Q: The target is UPF0235 protein MNODULE_06625, from Nitrospirota.

Target sequence: MESPFRPYKSGALLHLRVTPNASRDSIEGCVMGMLRLKLRAIPAEGTANAACIRYLSKLFSLPKSRLEIVRGEKFREKWIWFKEVDQSVLNQQLDKILQAAE

Starting antibody Fv: VH: QVQLQQSGGGSVKPGGSLKLSCSASGFSITSYIMSWVRQTPEKRLEWVASMISQSSAFYPDTVKGRFTISRDTVKNIVYLQMSSLRSEDTAMYYCVRNGNNDDYWGQGTTVTVSS VL: DVLLTQTPLSLPVSLGEQASISCRSSQSLLGSSGNSYLEWYLQKPGQSPKLLIYKASNRASGVPDRFSGSGSGTDFTLKISRVEAEDLGIYYCFQYRDFPETFGGGTKLEIK

Computed backbone of the complex, before any changes:
């Protein structure tokens, strides 16, 4: 199964799709190298992005300053740079996160 | 050992098409961002395509709609399909594996678009 | 798109002299962490480009300490303290702060 993380600069690039205005924040799995999230946040400009960064920061236990949206700021499909962390570490964390959500 | 071996260049008239190939060895192309960068005769460098994941490819506006990056995961080959070629597309095209401050570049393939 | 302007376009030097190359960005390259997302590449004759500096000031693996990068935000400098023959070629700055990622126009370092 293709990981949603790729090595990128001093970290990794995450490909994800966000469904806003959900009943709760949740991780919905990975399909074809894309992580799927649901967020409570409304689809107002900036609000969903801030919620996305907060949720990912919490999930991966990284400060928000280590995460940056590099493309897709105005779209549901986003690419987020996880700075100063190896893709292998993120893959291991993701596996645990997905197992815990079951 | 990481190697990127390119092929498929040549000369074509404006409006024509070419398909460039980049054969990778020493790693799986599905584990990395694979990109194409071109260098014009004036030695200007321009990024022209990236395949970030199976479901994700990006292009600058200068080539969007005309260029398509693709891959054969069995043969471990990255392709750049170029169509509606213009004289300004004349360049040396490099295949690049992006990584953590350790990018690898192929040897380059020349594309010439002229009447 | 972010425009990177390099100066000079050509820099003739004598071996053993210091060289200094400037890169100016049309918008700030600062990220949320305070790093500037600018790289320097060297393309030696007949070769593909190779990374020298990342995040404005960090030397890539195997790069000699005579290379140093400095600057933040919009103004950046690459210095070579003592130019050697293997340093000749074209130097490019490159930004990865905003998509699309873009290169500077290049600076050719050549012998006087």
């Amino acid at each position: 199964m293709e990981s949603p993380f790729r090595p990128y600069k001093s970290g990794a690039l995450l490909h994800l799709r966000v469904t806003p205005n959900a009943s709760r924040d949740s991780i919905e799995g990975c399909v074809m190298g894309m992580l799927r999230l649901k967020l409570r946040a409304i689809p107002a400009e900036g609000t969903a992005n801030a919620a996305c960064i907060r949720y990912l920061s919490k999930l991966f236990s990284l400060p928000k300053s280590r995460l940056e949206i590099v493309r897709g700021e105005k779209f549901r499909e986003k690419w987020i740079w996880f700075k100063e962390v190896d893709q292998s570490v993120l893959n291991q964390q993701l596996d645990k996160i997905l197992q815990a959500a079951e | 050992q990481v190697q990127l071996q390119q092929s498929g260049g040549g000369s074509v008239k404006p409006g024509g098409s070419l398909k460039l190939s980049c054969s990778a060895s020493g790693f799986s192309i599905t584990s990395y961002i694979m990109s194409w960068v071109r260098q014009t005769p004036e030695k200007r460098l321009e990024w022209v395509a990236s395949m970030i994941s199976q479901s994700s490819a990006f292009y600058p506006d200068t080539v969007k709609g005309r260029f398509t990056i693709s891959r054969d995961t069995v043969k471990n080959i990255v392709y750049l399909q170029m169509s509606s070629l213009r004289s300004e597309d004349t360049a040396m095209y490099y295949c690049v594996r992006n990584g953590n401050n350790d990018d690898y570049w192929g040897q380059g393939t020349t594309v010439t678009v002229s009447s | 798109d972010v425009l990177l302007t390099q100066t000079p376009l050509s820099l003739p030097v004598s071996l053993g002299e210091q060289a200094s190359i400037s890169c100016r960005s049309s918008q700030s390259l600062l990220g949320s962490s305070g790093n500037s997302y600018l790289e320097w590449y060297l393309q030696k004759p007949g070769q593909s480009p190779k990374l020298l500096i990342y995040k404005a000031s960090n030397r890539a693996s195997g790069v000699p300490d005579r290379f140093s990068g400095s600057g933040s935000g919009t103004d950046f400098t690459l210095k070579i303290s003592r130019v050697e023959a293997e340093d000749l070629g074209i130097y490019y700055c490159f930004q990865y702060r905003d998509f699309p990622e873009t290169f500077g126009g290049g600076t050719k370092l050549e012998i006087k």

All structures and binding effects here are computed, not measured.

Numbering each chain sequentially, what happens with valine in place of VH Asn98 and serine in place of VH Asn100, both in CDR-H3?

A: Predicted affinity is higher, and this becomes the working design. Asn100 rested against target Lys9, whereas Ser100 hydrogen-bonds to the backbone of the target's Lys9–Gly11 loop. Val98 only grazes target Pro7 and Tyr8. Either mutation could account for the gain.

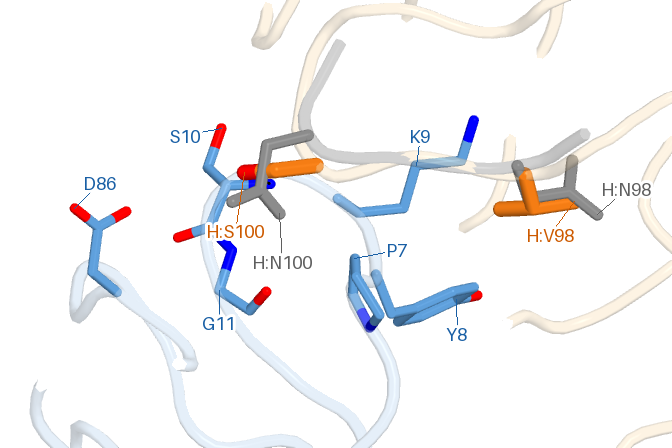
VH Val98 and Ser100 near target Pro7 to Gly11, with old side chains gray, new ones orange and target residues blue. Here and below, any dashes link polar atoms that lie close in one sampled model; a bond that most other predictions lack is treated as absent in the text.

Q: What about arginine in place of VH Tyr32, in CDR-H1, and isoleucine in place of VH Ser100?

A: Predicted affinity is about the same, so the working design stands. Arg32 lies against target Pro7, as tyrosine did. Ile100 gives up serine's hydrogen bonds and also leans on Pro7, so nonpolar contact may offset the loss.

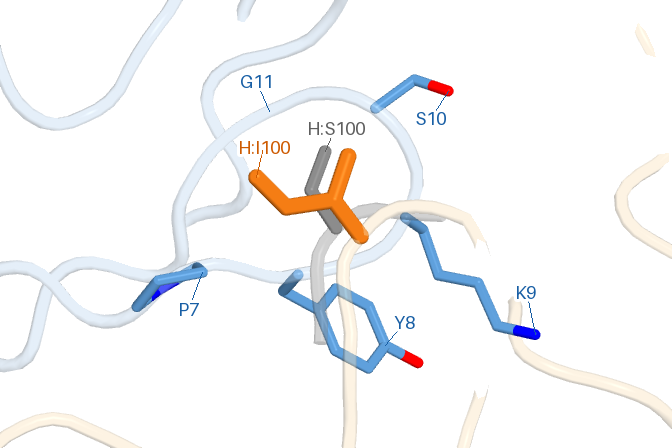
Isoleucine in place of VH Ser100, with target Pro7 to Gly11.

Q: And tryptophan in place of VH Tyr32, with arginine in place of VH Ser53 in CDR-H2?

A: This candidate ranks worse. Trp32 still meets target Pro7. Arg53 keeps serine's hydrogen bond to target His15 and reaches Gly33 and the Met32 backbone. These added contacts do not explain the decline.

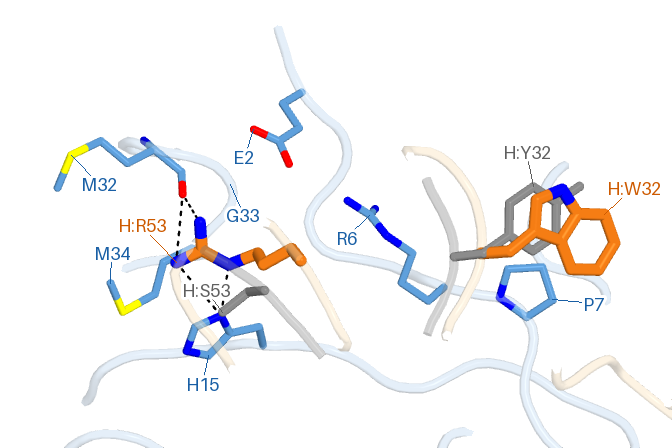
VH Trp32 and Arg53, with target Pro7, His15, Met32 and Gly33.

Q: How does tyrosine in place of VH Ile33 fare, with histidine in place of VH Gly99?

A: The pair is predicted to impair binding severely. Ile33 fitted against target Arg6, Tyr8 and Leu13, but tyrosine retains only Tyr8. His99 preserves the backbone bond to target Lys9, while neighboring VH Ser100 loses bonds to target Ser10 and Gly11. Either larger side chain may disturb the fit.

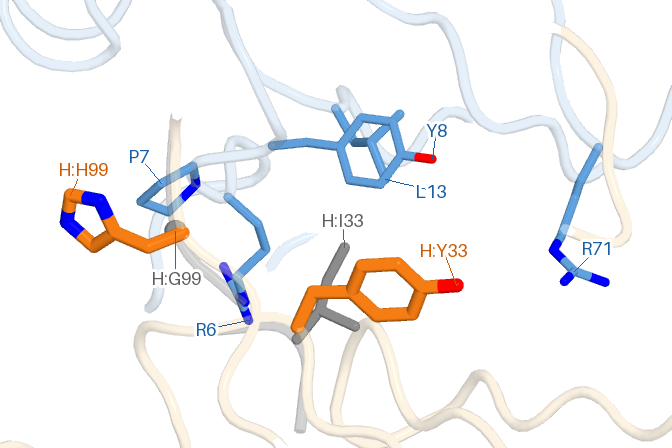
VH Tyr33 and His99, with target Arg6, Tyr8 and Leu13.

Q: What does isoleucine in place of VH Ala57, in CDR-H2, do?

A: It ranks better and joins the working design. Neither residue makes steady contact with the target, so the effect is probably indirect, perhaps through loop shape. VH Val98 now packs against target Tyr8, and VL Ser32 and Arg97 gain contacts with target Glu68, although those with target Leu13, Trp79 and His15 thin out.

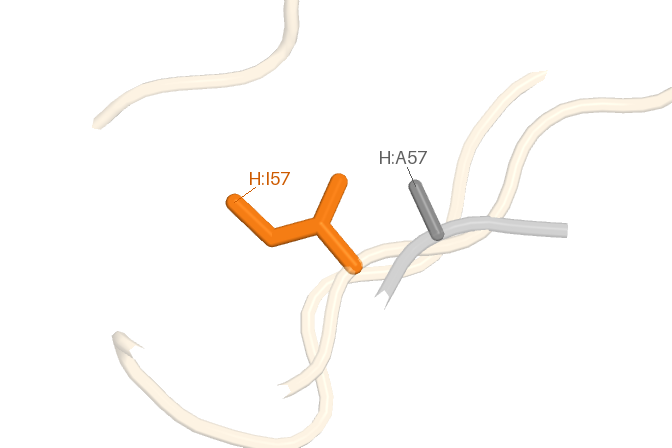
Isoleucine in place of VH Ala57, with no target residue near enough to draw.

Q: In CDR-L3, what about arginine in place of VL Tyr96 and lysine in place of VL Arg97?

A: Predicted affinity is much lower. Tyr96 lay against target Lys9 and Trp81, and Arg97 formed a salt bridge with target Glu68. The mutated complex cannot be modelled with confidence, so its contacts are unknown.

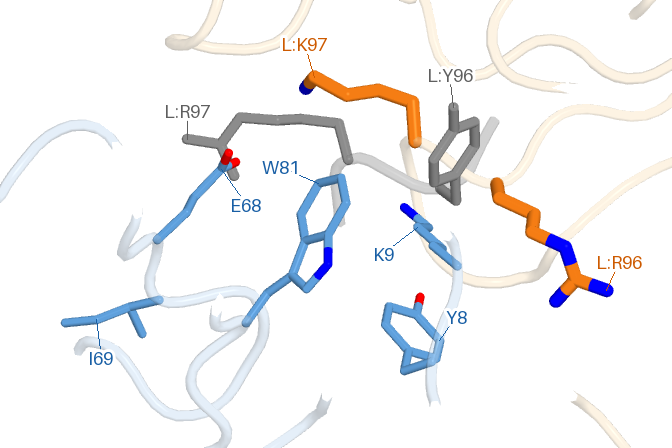
VL Arg96 and Lys97, with target Lys9, Glu68 and Trp81.

Q: And lysine in place of VL Tyr96 alone?

A: This ranks far worse too, again without a reliable binding arrangement. Changing position 96 is thus enough to do the damage. Plausibly the aromatic ring suits target Trp81 and the hydrocarbon stem of Lys9, whereas lysine or arginine brings like charges together.

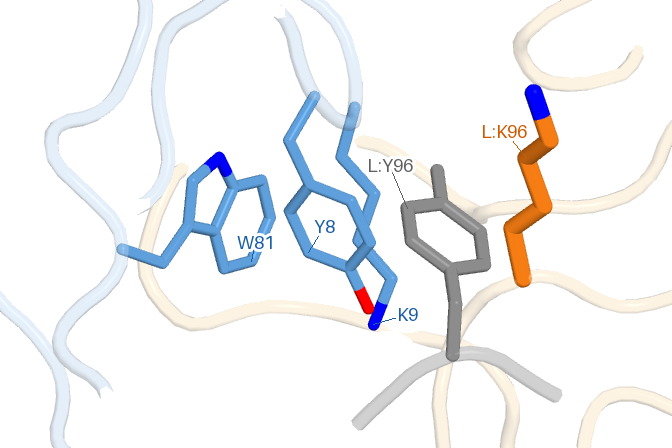
Lysine in place of VL Tyr96, with target Tyr8, Lys9 and Trp81.

Q: What happens with valine in place of VH Ser56?

A: Predicted affinity falls sharply. Serine both touches target Trp79 and hydrogen-bonds to it, while valine keeps only the touch. The hydroxyl appears important, though valine's branched shape may also fit poorly.

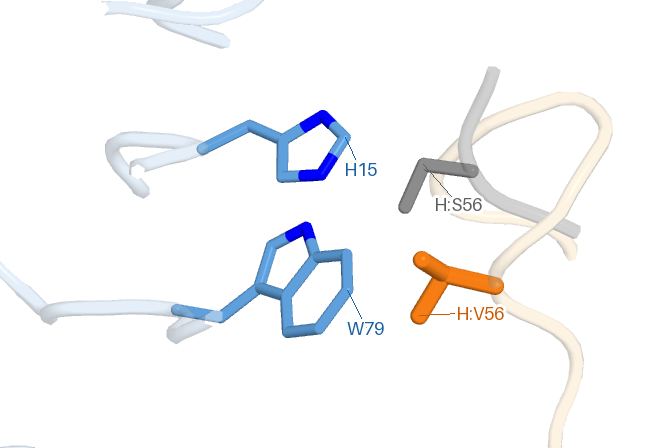
Valine in place of VH Ser56, with target His15 and Trp79.

Q: What about alanine in place of both VH Ile57 and VH Val98?

A: The candidate ranks far worse. Position 57 still has no steady target contact, and Ala98 loses valine's packing against target Tyr8. The bond from VH Ser56 to target Trp79 also disappears. Since this undoes an earlier gain as well, Ala98 cannot take all the blame.

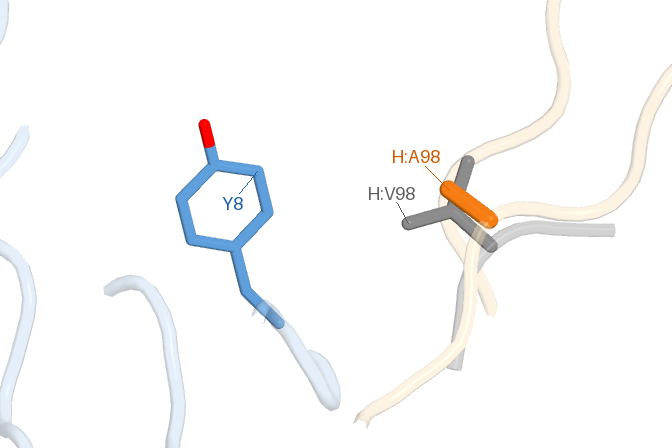
Alanine in place of VH Val98, with target Tyr8.

Q: How about leucine in place of VH Gly99?

A: It is predicted to impair binding. Leucine reaches target Pro7 but loses glycine's backbone hydrogen bond to Lys9. The histidine candidate kept that bond and also fared badly, so glycine's smallness or flexibility may be what suits this spot.

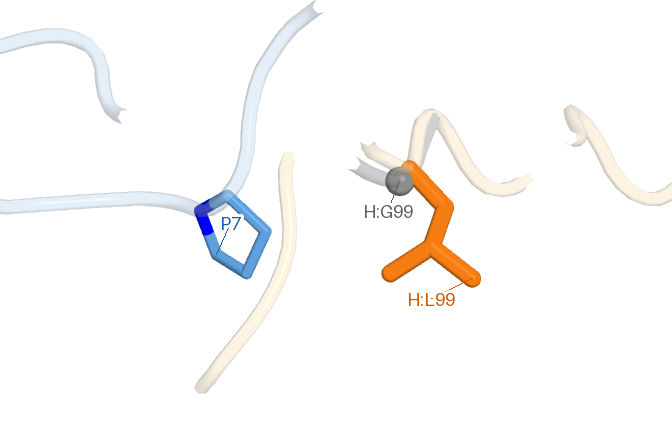
Leucine in place of VH Gly99, with target Pro7.

Q: And aspartate in place of VH Ser31, with tyrosine in place of VL Glu101?

A: Predicted affinity is lower. Asp31, like serine, only brushes target Arg6 and Pro7, and Tyr101 retains glutamate's packing and hydrogen bond with target Tyr8. The cost may lie elsewhere: VH Val98 loses its packing with Tyr8, and VL Phe99 its backbone bond to target Val70.

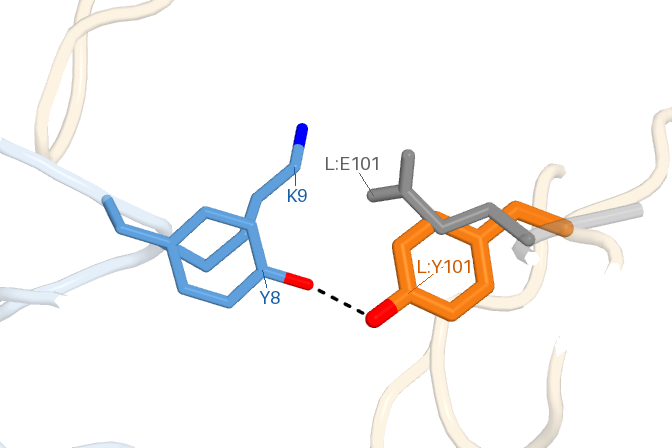
Tyrosine in place of VL Glu101, with target Tyr8 and Lys9.

Q: What does tyrosine in place of VH Phe58 do?

A: It ranks worse. Phenylalanine lies against target Arg71 and Trp79, whereas tyrosine hardly reaches Arg71 and leaves Trp79. The added hydroxyl seems to keep the ring from settling there.

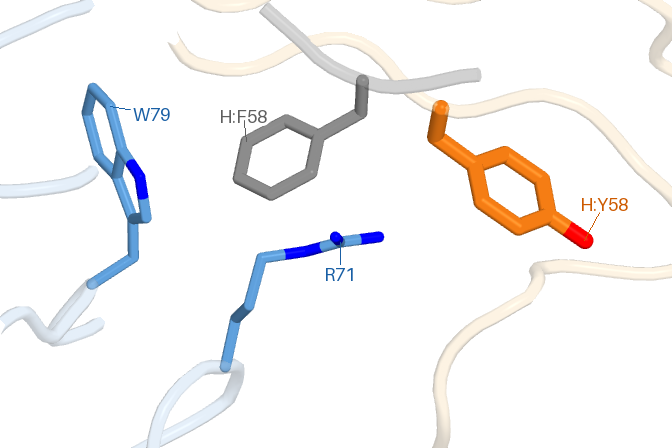
Tyrosine in place of VH Phe58, with target Arg71 and Trp79.

Q: What about leucine in place of VH Ile52, with glutamate in place of VL Tyr37 in CDR-L1?

A: Together they are predicted to improve binding, and both enter the working design. Leu52 keeps the backbone bond to target Arg6 and packing with Leu13, and adds Trp79. Glu37 still touches target Trp81 and replaces tyrosine's hydrogen bond to Lys83 with a salt bridge, despite the like charge of nearby Glu68. VH Ser55 also gains a bond to target Glu77. The two mutations' shares cannot be separated.

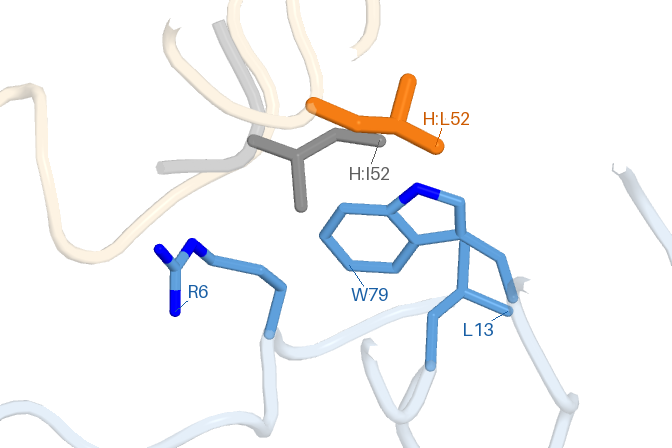
Leucine in place of VH Ile52, with target Arg6, Leu13 and Trp79.

Q: And isoleucine in place of VH Leu52, with isoleucine in place of VL Asn35?

A: This ranks worse. Ile52 keeps leucine's contacts, though VH Ser53 slips off target Trp79. Asn35 hydrogen-bonded to target Glu84, which isoleucine can only touch. A nonpolar group beside that carboxylate is a plausible cost, but position 52 may contribute.

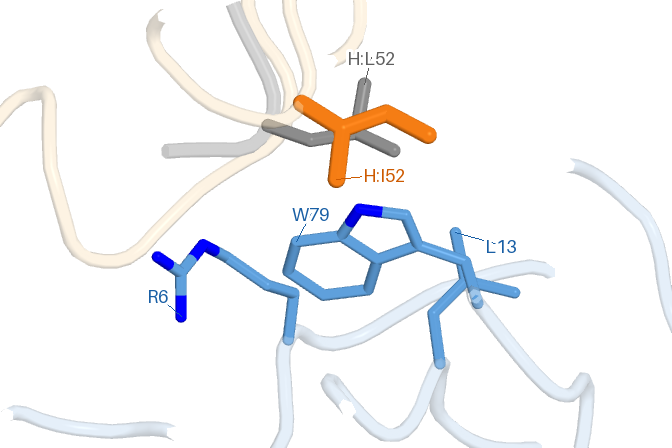
Isoleucine in place of VH Leu52, with target Arg6, Leu13 and Trp79.

Q: How does histidine in place of VH Ser100 fare, with alanine in place of VL Glu37?

A: Predicted affinity is far lower. His100 presses against the target loop and bonds to Gly11, but loses serine's bonds to Lys9 and Ser10. Ala37 gives up both target Trp81 and the Lys83 salt bridge. Since the Ile100 candidate tolerated losing serine's bonds, the missing glutamate may matter more, though neither mutation is isolated.

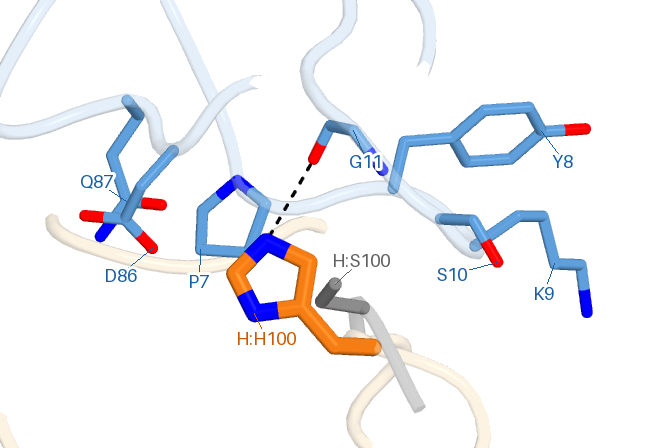
Histidine in place of VH Ser100, with target Pro7 to Gly11.

Q: In CDR-H1, what about asparagine in place of VH Thr30 and leucine in place of VH Ser31?

A: The ranking is essentially unchanged, and neither is kept. Asn30 preserves threonine's backbone hydrogen bond to target Arg6, and Leu31, like serine, only skims the target.

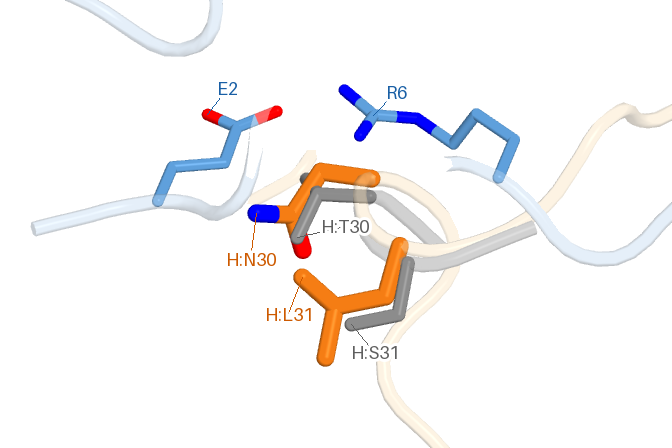
VH Asn30 and Leu31, with target Glu2 and Arg6.

Q: And tryptophan in place of VH Thr30, with isoleucine in place of VH Ser31?

A: These are predicted to impair binding greatly. Trp30 rests against target Glu2 and loses the Arg6 bond, while Ile31 remains peripheral. Because the Leu31 candidate held steady, the bulky tryptophan is the likelier cause.

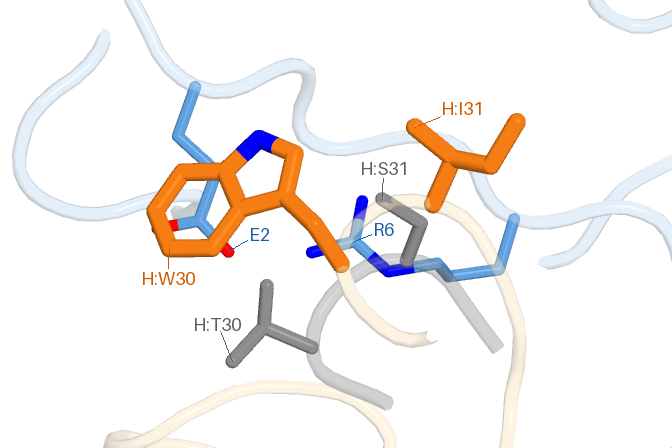
VH Trp30 and Ile31, with target Glu2 and Arg6.

Q: What happens with proline in place of VH Ser100?

A: Predicted affinity is lower. Proline touches target Pro7 and keeps backbone bonds with Lys9 and Ser10, but loses serine's additional bond to Ser10. CDR-H2 also sheds contacts with target Trp79 and Glu77. The Ile100 candidate managed without a hydroxyl, so proline's rigidity may be the problem.

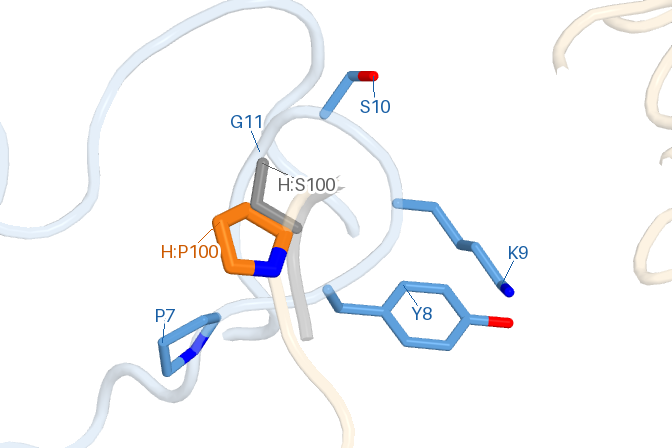
Proline in place of VH Ser100, with target Pro7 to Gly11.

Q: Which design is best overall?

A: The one carrying VH Leu52, Ile57, Val98 and Ser100 with VL Glu37. It ranks far better than the start, and its interface is modelled with confidence.

Final sequence: VH: QVQLQQSGGGSVKPGGSLKLSCSASGFSITSYIMSWVRQTPEKRLEWVASMLSQSSIFYPDTVKGRFTISRDTVKNIVYLQMSSLRSEDTAMYYCVRVGSNDDYWGQGTTVTVSS VL: DVLLTQTPLSLPVSLGEQASISCRSSQSLLGSSGNSELEWYLQKPGQSPKLLIYKASNRASGVPDRFSGSGSGTDFTLKISRVEAEDLGIYYCFQYRDFPETFGGGTKLEIK

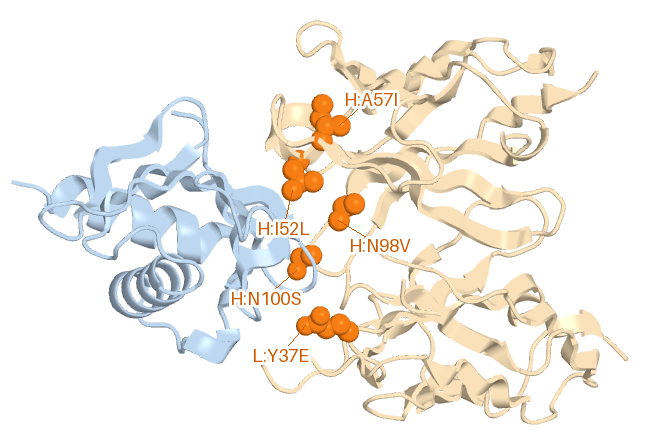
The final complex, target pale blue and binder pale orange, with side chains that differ from the start as orange spheres.

Q: What does this target want from a binder?

A: The predictions favor close packing on the target's exposed strands: VL Tyr96 against Lys9 and Trp81, VH Phe58 against Arg71, and aliphatic side chains at VH 33, 52 and 98 around Tyr8, Leu13 and Trp79. Isoleucine at VH 57 seems to help indirectly.

They also favor small residues where hydrogen bonds form: VH Ser56 at target Trp79, VH Gly99 and Ser100 along target Lys9 and Ser10, and threonine or asparagine at VH 30 by target Arg6. VL supplies complementary charges, with Glu37 at target Lys83, Glu39 at Lys9, Arg97 at Glu68 and Lys55 at Glu84, though none is tested alone.

The predictions argue against positive charge at VL 96, valine at VH 56, tyrosine at VH 58, bulk at VH 99, proline at VH 100 and probably tryptophan at VH 30.